The target is a tetratricopeptide repeat protein from Acinetobacter, or possibly one domain of it. The site is a largely helical surface that mixes aromatic and aliphatic side chains with asparagines and charged residues.

Target sequence: MNLEEANNFFKQALEAKQNNQIDKAIELLSQIKKSSDDLKKVYARAQFNLGFLLKKQNRLVEAEEAYKNVLREDRAETYASAQLNLGNILDDLKRFEEAEEAYKKVLREDSADSYASAQLNLGNILDDLKRFEEAVILAKVMDTLSL

The binder is a 126-residue nanobody, starting from: QVQLVESGGGLVQAGDSLRLSCAASGRHSQPIIVAWFRQAPGKEREFVAAIIQLRGITYYADSVRGRFTISKDNAKNTVNLRMNSLKSEDTAIYYCAAITFPLEDSPKSESSYIYWGQGTQVTVSS

Structure prediction before any mutation:
């Protein structure tokens, strides 16, 4: 697949998305691969939109994989949105440490909007991690006292 | 998870004003984009207005431009739709929709939104 073909598939996928043909959009986006350097940007956009559509269908494990395929060096603004959404999925799955790492990867210079949201959500994660760590410590103390 | 709850619907006369409110709750309760859609009897759901909350950028359907105003109420943490000069053609169920991350797509497309409220009925009698 060359750049022209990839751009055509991406354009058709966005048209399918706008027409609520979600399965068709997913199939088209999945065809776009990062087989050369000139495909990096369209691949990043394709993987982000794939993650969005998979999340819309509640296919969270597949959405997580798609978002992880978006790299900052490929497209910084898309990376910020992908890490924010990855953090949100991980938080919904109660994978708080991984959610924290994803939110921390969002930089203000990548996207001010994504950064603001990531910082607010990071605050919630840190509170949950603190409560989780306290519960683990208490369980260890209780177990030690039983012995 | 974001839950959206609309309020402010009702029965009014042509020429009246109404104010709809959309309240977000849940863990990711600070949506980046909030929109209003409406569905009239026997018609497809259509875009009404949207706001990009942090930038204050607004979008309107041509049919409501100049009559409706979408705004953020920071004190109540709601997104409001002020509807002035209501017409019988504005009769519909009004839905709040939201997304918690930036879009590459148009904010006017309903396929761009993940979170939806249950809707509030607005009836404008002539």
């Amino acid at each position: 697949m060359n750049l022209e073909e990839a751009n055509n598939f991406f354009k058709q996928a966005l048209e399918a998305k706008q027409n609520n043909q979600i399965d068709k959009a997913i199939e088209l986006l999945s065809q776009i691969k990062k087989s050369s350097d000139d495909l990096k940007k369209v691949y990043a956009r394709a993987q982000f939109n794939l993650g969005f559509l998979l999340k819309k269908q509640n296919r969270l494990v597949e959405a997580e994989e798609a978002y992880k395929n978006v790299l900052r060096e490929d497209r910084a603004e898309t990376y910020a949105s992908a890490q924010l959404n990855l953090g949100n999925i991980l938080d919904d799955l109660k994978r708080f440490e991984e959610a924290e790492e994803a939110y921390k990867k969002v930089l203000r210079e990548d996207s001010a909007d994504s950064y603001a949201s990531a910082q607010l959500n990071l605050g919630n994660i840190l509170d949950d991690l603190k409560r989780f760590e306290e519960a683990v410590i208490l369980a260890k103390v209780m177990d030690t006292l039983s012995l | 998870q974001v839950q959206l709850v609309e309020s402010g619907g009702g029965l009014v006369q042509a020429g009246d004003s109404l104010r709809l409110s959309c309240a977000a709750s849940g863990r990711h309760s600070q949506p980046i984009i909030v929109a209003w859609f409406r569905q009239a009897p026997g018609k497809e759901r259509e875009f009404v207005a949207a706001i990009i909350q942090l930038r204050g950028i607004t979008y309107y359907a041509d049919s409501v431009r100049g009559r409706f105003t979408i705004s953020k109420d920071n004190a109540k943490n709601t997104v409001n739709l002020r509807m002035n000069s209501l017409k019988s053609e504005d009769t519909a169920i009004y839905y709040c929709a939201a997304i918690t991350f930036p879009l590459e797509d148009s904010p006017k497309s309903e396929s761009s939104y993940i979170y939806w409220g249950q809707g509030t009925q607005v009836t404008v009698s002539s």

Numbering is sequential along each chain, not by an antibody scheme. All structures and outcomes here are computed, and none has been measured. Each variant is built on and compared with the reference, the best design so far. Replacements are always in the binder.

Problem. What does Ser111Glu do in CDR3?

Solution. It is predicted to weaken binding greatly. The serine hydrogen-bonds to the backbone of target Lys17, whereas the glutamate variant cannot be placed reliably on the target. A longer, charged side chain may not fit here, but there are no contacts to confirm that.

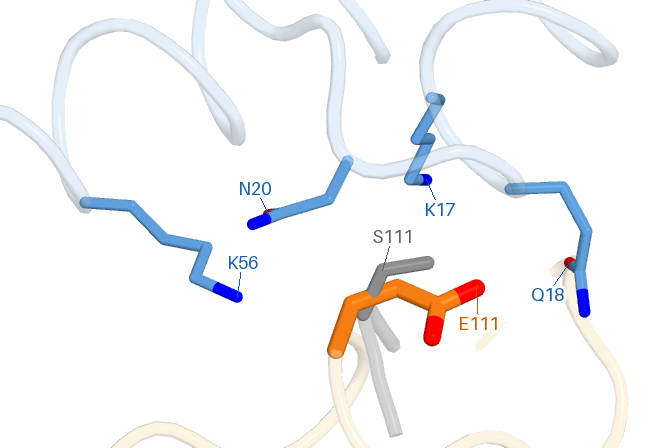
Ser111Glu, with the old side chain gray, the new one orange, and target Lys17, Gln18, Asn20 and Lys56 blue. These views use one predicted model apiece and draw its polar contacts as dashes; a bond that most other predictions lack is treated as absent in the text.

Problem. How do Ser111Thr and Ile114Phe, both in CDR3, fare together?

Solution. The pair scores level with the reference and is not kept. Thr111 trades the hydrogen bond to target Lys17 for packing against target Gln18. Phe114 retains isoleucine's contacts with target Phe52 and Lys55 and adds Lys56, but binder Ile99 leaves Phe52. Gains and losses may cancel.

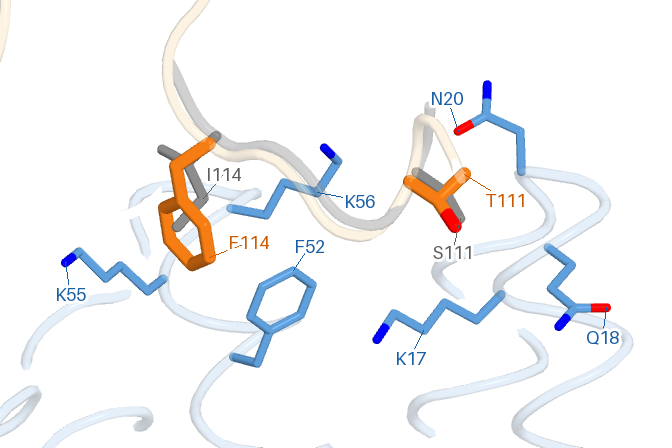
Ser111Thr and Ile114Phe with target Lys17, Gln18, Asn20, Phe52, Lys55 and Lys56.

Problem. What follows from Arg55Ser in CDR2 with Asp105Tyr in CDR3?

Solution. This variant scores far below the reference. Binder Arg55 and Asp105 form salt bridges with target Asp113 and Lys17, respectively, and neither new side chain is charged. No dependable binding arrangement emerges. Losing both bridges is a plausible cause, though the replacements cannot be judged separately.

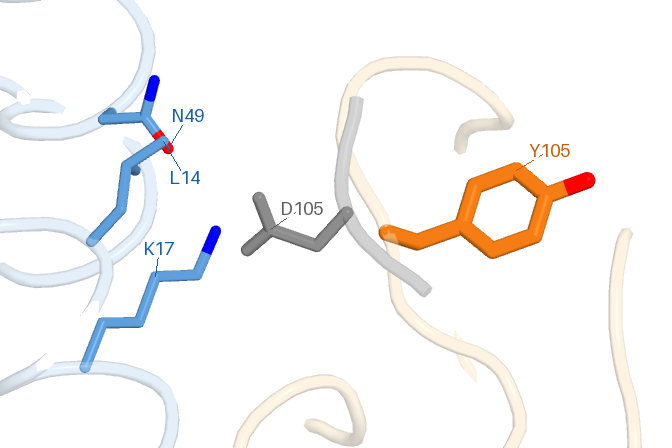
Asp105Tyr with target Leu14, Lys17 and Asn49.

Problem. What does Ile114Phe do alone?

Solution. Predicted binding is essentially unchanged, so the starting design remains the reference. The ring again touches target Phe52, Lys55 and Lys56, and binder Glu104 gains packing against target Arg45. Binder Ile99 again loses Phe52, which may offset those gains.

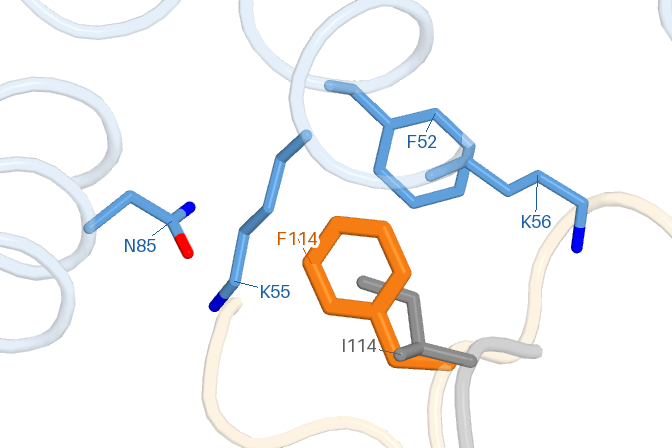
Ile114Phe with target Phe52, Lys55, Lys56 and Asn85.

Problem. What is the effect of Pro102Ala with Ser111Thr in CDR3?

Solution. The pair is predicted to strengthen binding and becomes the reference. Pro102 only grazes the target, while Ala102 rests against target Ser81 and makes a backbone hydrogen bond to Asn85. Thr111 gives up target Lys17 and bonds through its backbone to Lys56. Binder Thr100 gains a backbone bond to target Asn88, and binder Phe101 exchanges target Phe48 for Lys55. Removing proline frees a backbone NH and may let the loop settle better, but this variant alone cannot assign the credit.

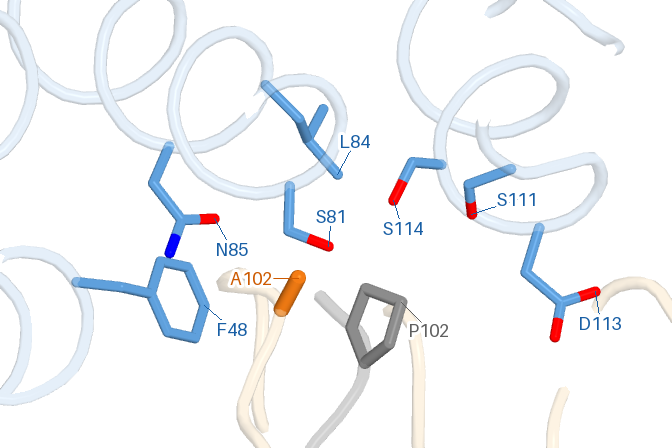
Pro102Ala with target Phe48, Ser81, Leu84, Asn85, Ser111, Asp113 and Ser114.

Problem. How does Ile114Gln compare?

Solution. It is expected neither to help nor to hurt, and is set aside. Ile114 now lies against target Phe52 and Lys56, while the polar glutamine holds no lasting contact. Isoleucine's packing apparently contributes little.

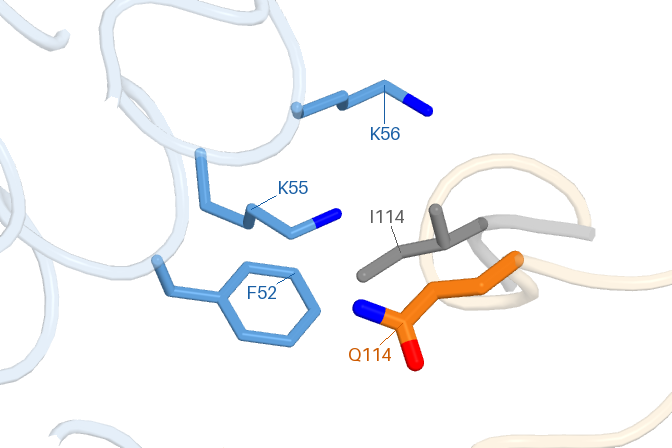
Ile114Gln with target Phe52, Lys55 and Lys56.

Problem. What happens with Leu54Met in CDR2 and Ala102Pro?

Solution. The variant scores below the reference. Leu54 touches target Ala116 and Leu120, but methionine keeps only Ala116. Proline loses the backbone bond to target Asn85, and binder Thr100's backbone bond to target Asn88 gives way to a side-chain one. Either replacement could be responsible.

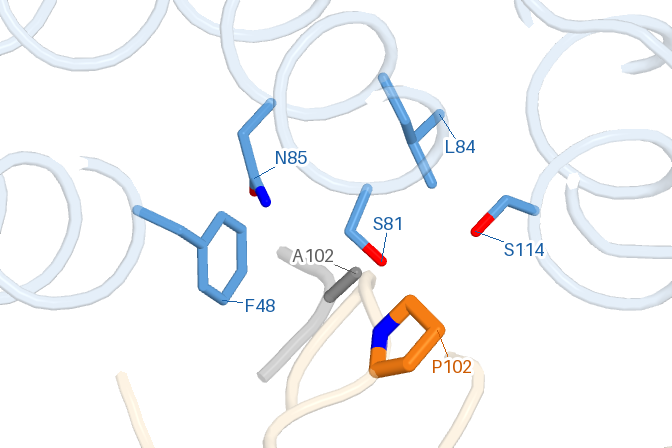
Ala102Pro with target Phe48, Ser81, Leu84, Asn85 and Ser114.

Problem. What does the reversion Thr111Ser do?

Solution. It scores about the same, and Thr111 stays. Serine keeps the backbone bond to target Lys56 and regains the bond to Lys17. Since either small hydroxyl residue serves, the earlier gain is best attributed to Pro102Ala.

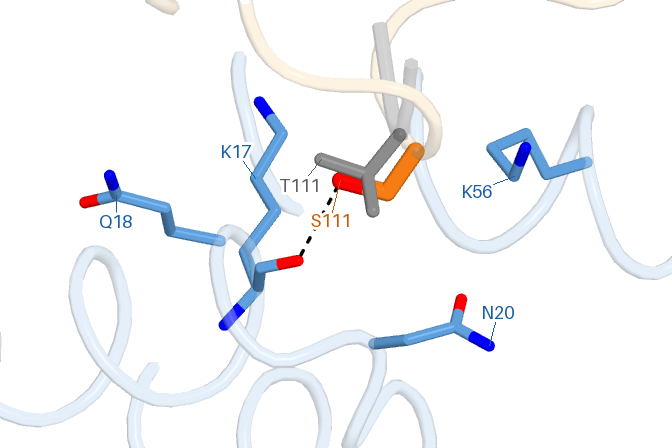
Thr111Ser with target Lys17, Gln18, Asn20 and Lys56.

Problem. How does Ile114Phe fare with Ala102 and Thr111 in place?

Solution. Here it is expected to help, and it joins the reference. The ring keeps isoleucine's contacts with target Phe52 and Lys56 and adds Lys55. An aromatic face suits both another ring and the carbon stretches of lysines. This time binder Ile99 loses nothing, which may explain why a previously neutral replacement pays off.

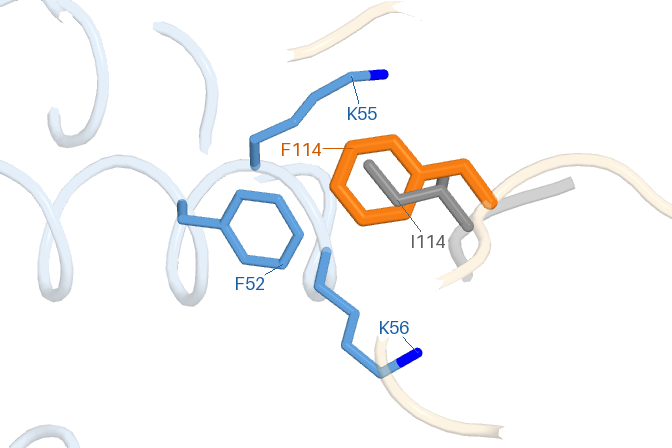
Ile114Phe with target Phe52, Lys55 and Lys56.

Problem. What does Arg55Ser do by itself?

Solution. It is predicted to weaken binding and is dropped. The arginine lies against target Asp113 and forms a salt bridge with it, whereas the short, neutral serine hardly reaches it. That charge pair appears to matter.

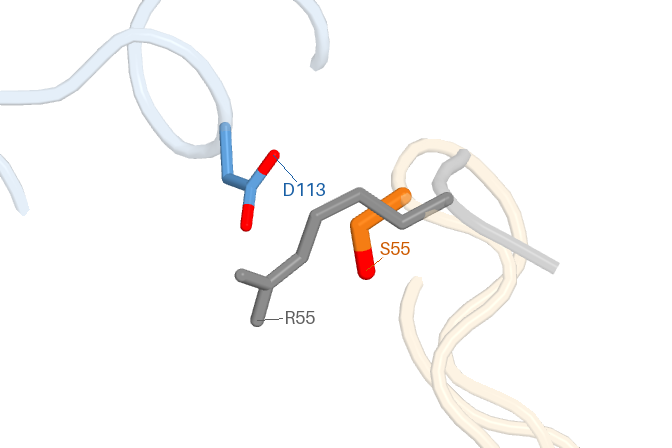
Arg55Ser with target Asp113.

Problem. What comes of Phe101Tyr in CDR3?

Solution. It scores above the reference and is carried forward. Tyrosine preserves the ring's packing against target Phe52, Lys55, Asn85, Asn88 and Ile89, and adds a hydrogen bond to Asp92. That bond seems to outweigh a cost in CDR1, where binder Arg27 loses its salt bridge to target Asp91 and approaches the like-charged Lys94.

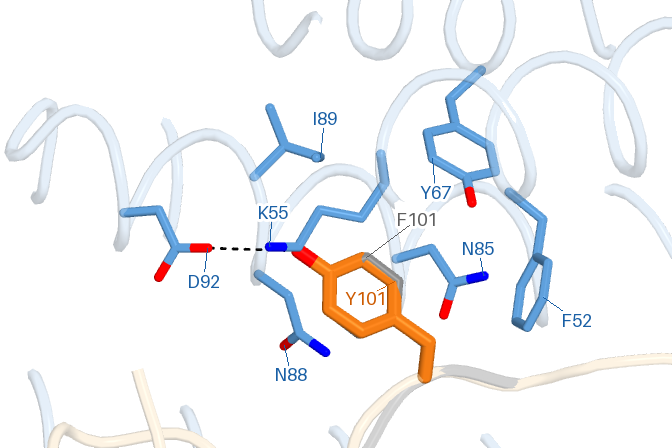
Phe101Tyr with target Phe52, Lys55, Tyr67, Asn85, Asn88, Ile89 and Asp92.

Problem. How does Glu104Asp in CDR3 fare?

Solution. It is expected to hurt, so Glu104 stays. Both acids form a salt bridge with target Arg45, pack against Phe48 and hydrogen-bond to Asn49, so local contacts do not explain the result. The shorter side chain may shift the binder, since binder His28 loses packing against target Phe96 and Asn124.

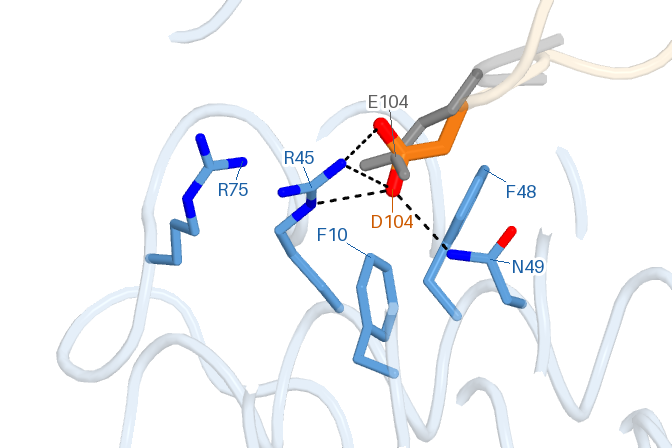
Glu104Asp with target Phe10, Arg45, Phe48, Asn49 and Arg75.

Problem. What is the effect of Phe114Glu?

Solution. The variant falls far below the reference. Glutamate forms a salt bridge with target Lys55 but surrenders the ring's packing against Phe52, Lys55 and Lys56. Binder His28 also loses contacts, although Arg27 gains salt bridges. Because glutamine earlier matches isoleucine without steady contacts, lost packing may be only part of the cause, with a charge beside target Phe52 adding to it.

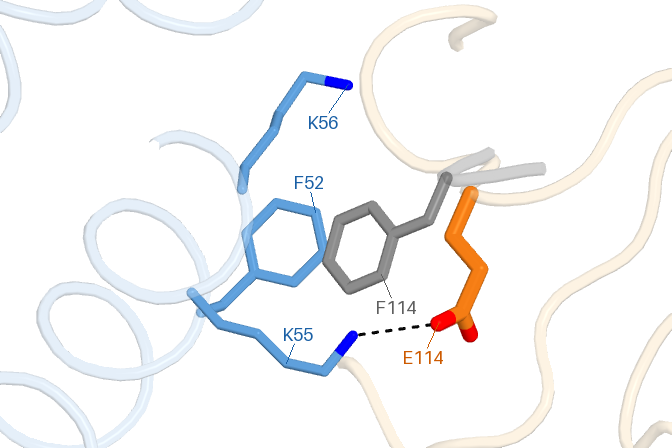
Phe114Glu with target Phe52, Lys55 and Lys56.

Problem. What does Glu104Met do?

Solution. Predicted binding weakens, and the reference stands. Methionine still touches target Phe48 but loses the salt bridge to Arg45 and the hydrogen bond to Asn49. Nonpolar packing alone appears insufficient here.

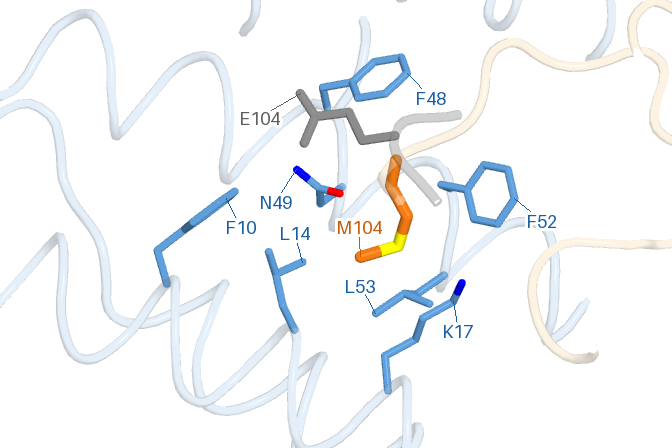
Glu104Met with target Phe10, Leu14, Lys17, Phe48, Asn49, Phe52 and Leu53.

Problem. How do Ser29Leu in CDR1 and Glu104Asn fare together?

Solution. They are expected to hurt greatly and are not kept. Leu29 exchanges serine's hydrogen bond to target Asn88 for packing against Asn88 and Asp91. Asn104 loses target Arg45, Phe48 and Asn49, and touches Phe52 instead. The lost polar bonds probably contribute, but neither replacement is tested alone.

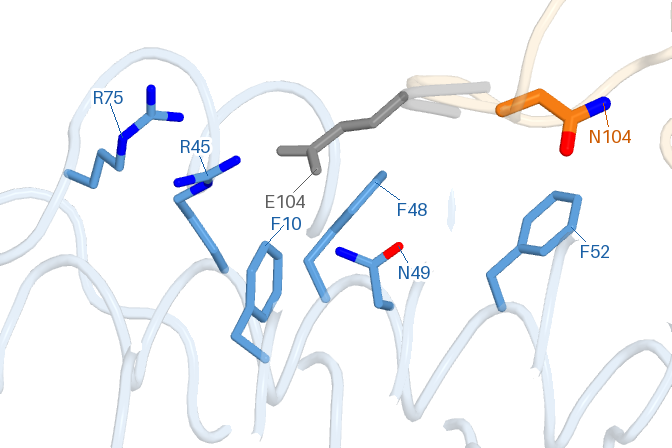
Glu104Asn with target Phe10, Arg45, Phe48, Asn49, Phe52 and Arg75.

The best design carries Phe101Tyr, Pro102Ala, Ser111Thr and Ile114Phe. It scores far above the start, and its interface is modelled with confidence.

Final sequence: QVQLVESGGGLVQAGDSLRLSCAASGRHSQPIIVAWFRQAPGKEREFVAAIIQLRGITYYADSVRGRFTISKDNAKNTVNLRMNSLKSEDTAIYYCAAITYALEDSPKSETSYFYWGQGTQVTVSS

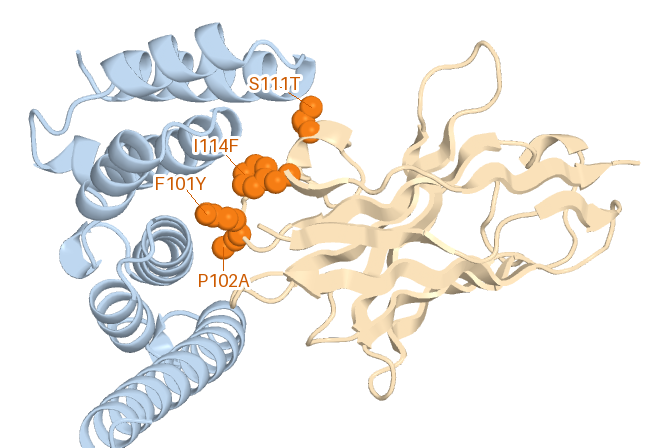
The final complex, with the target pale blue, the binder pale orange and side chains that differ from the start as orange spheres.

The predictions favor a CDR3 that gathers around target Phe52 and Lys55, with phenylalanine at binder position 114 and tyrosine at 101, where the hydroxyl reaches target Asp92. They favor alanine at 102, whose backbone bonds to target Asn85, and accept serine or threonine at 111. Binder Glu104 is preferred opposite target Arg45, and binder Arg55 opposite target Asp113. Binder His28, Ser29, Leu54 and Asp105 also make modelled contacts, but none is tested alone. The predictions disfavor proline at 102, glutamate at 111 or 114, serine at 55, and shortening or neutralizing the acid at 104.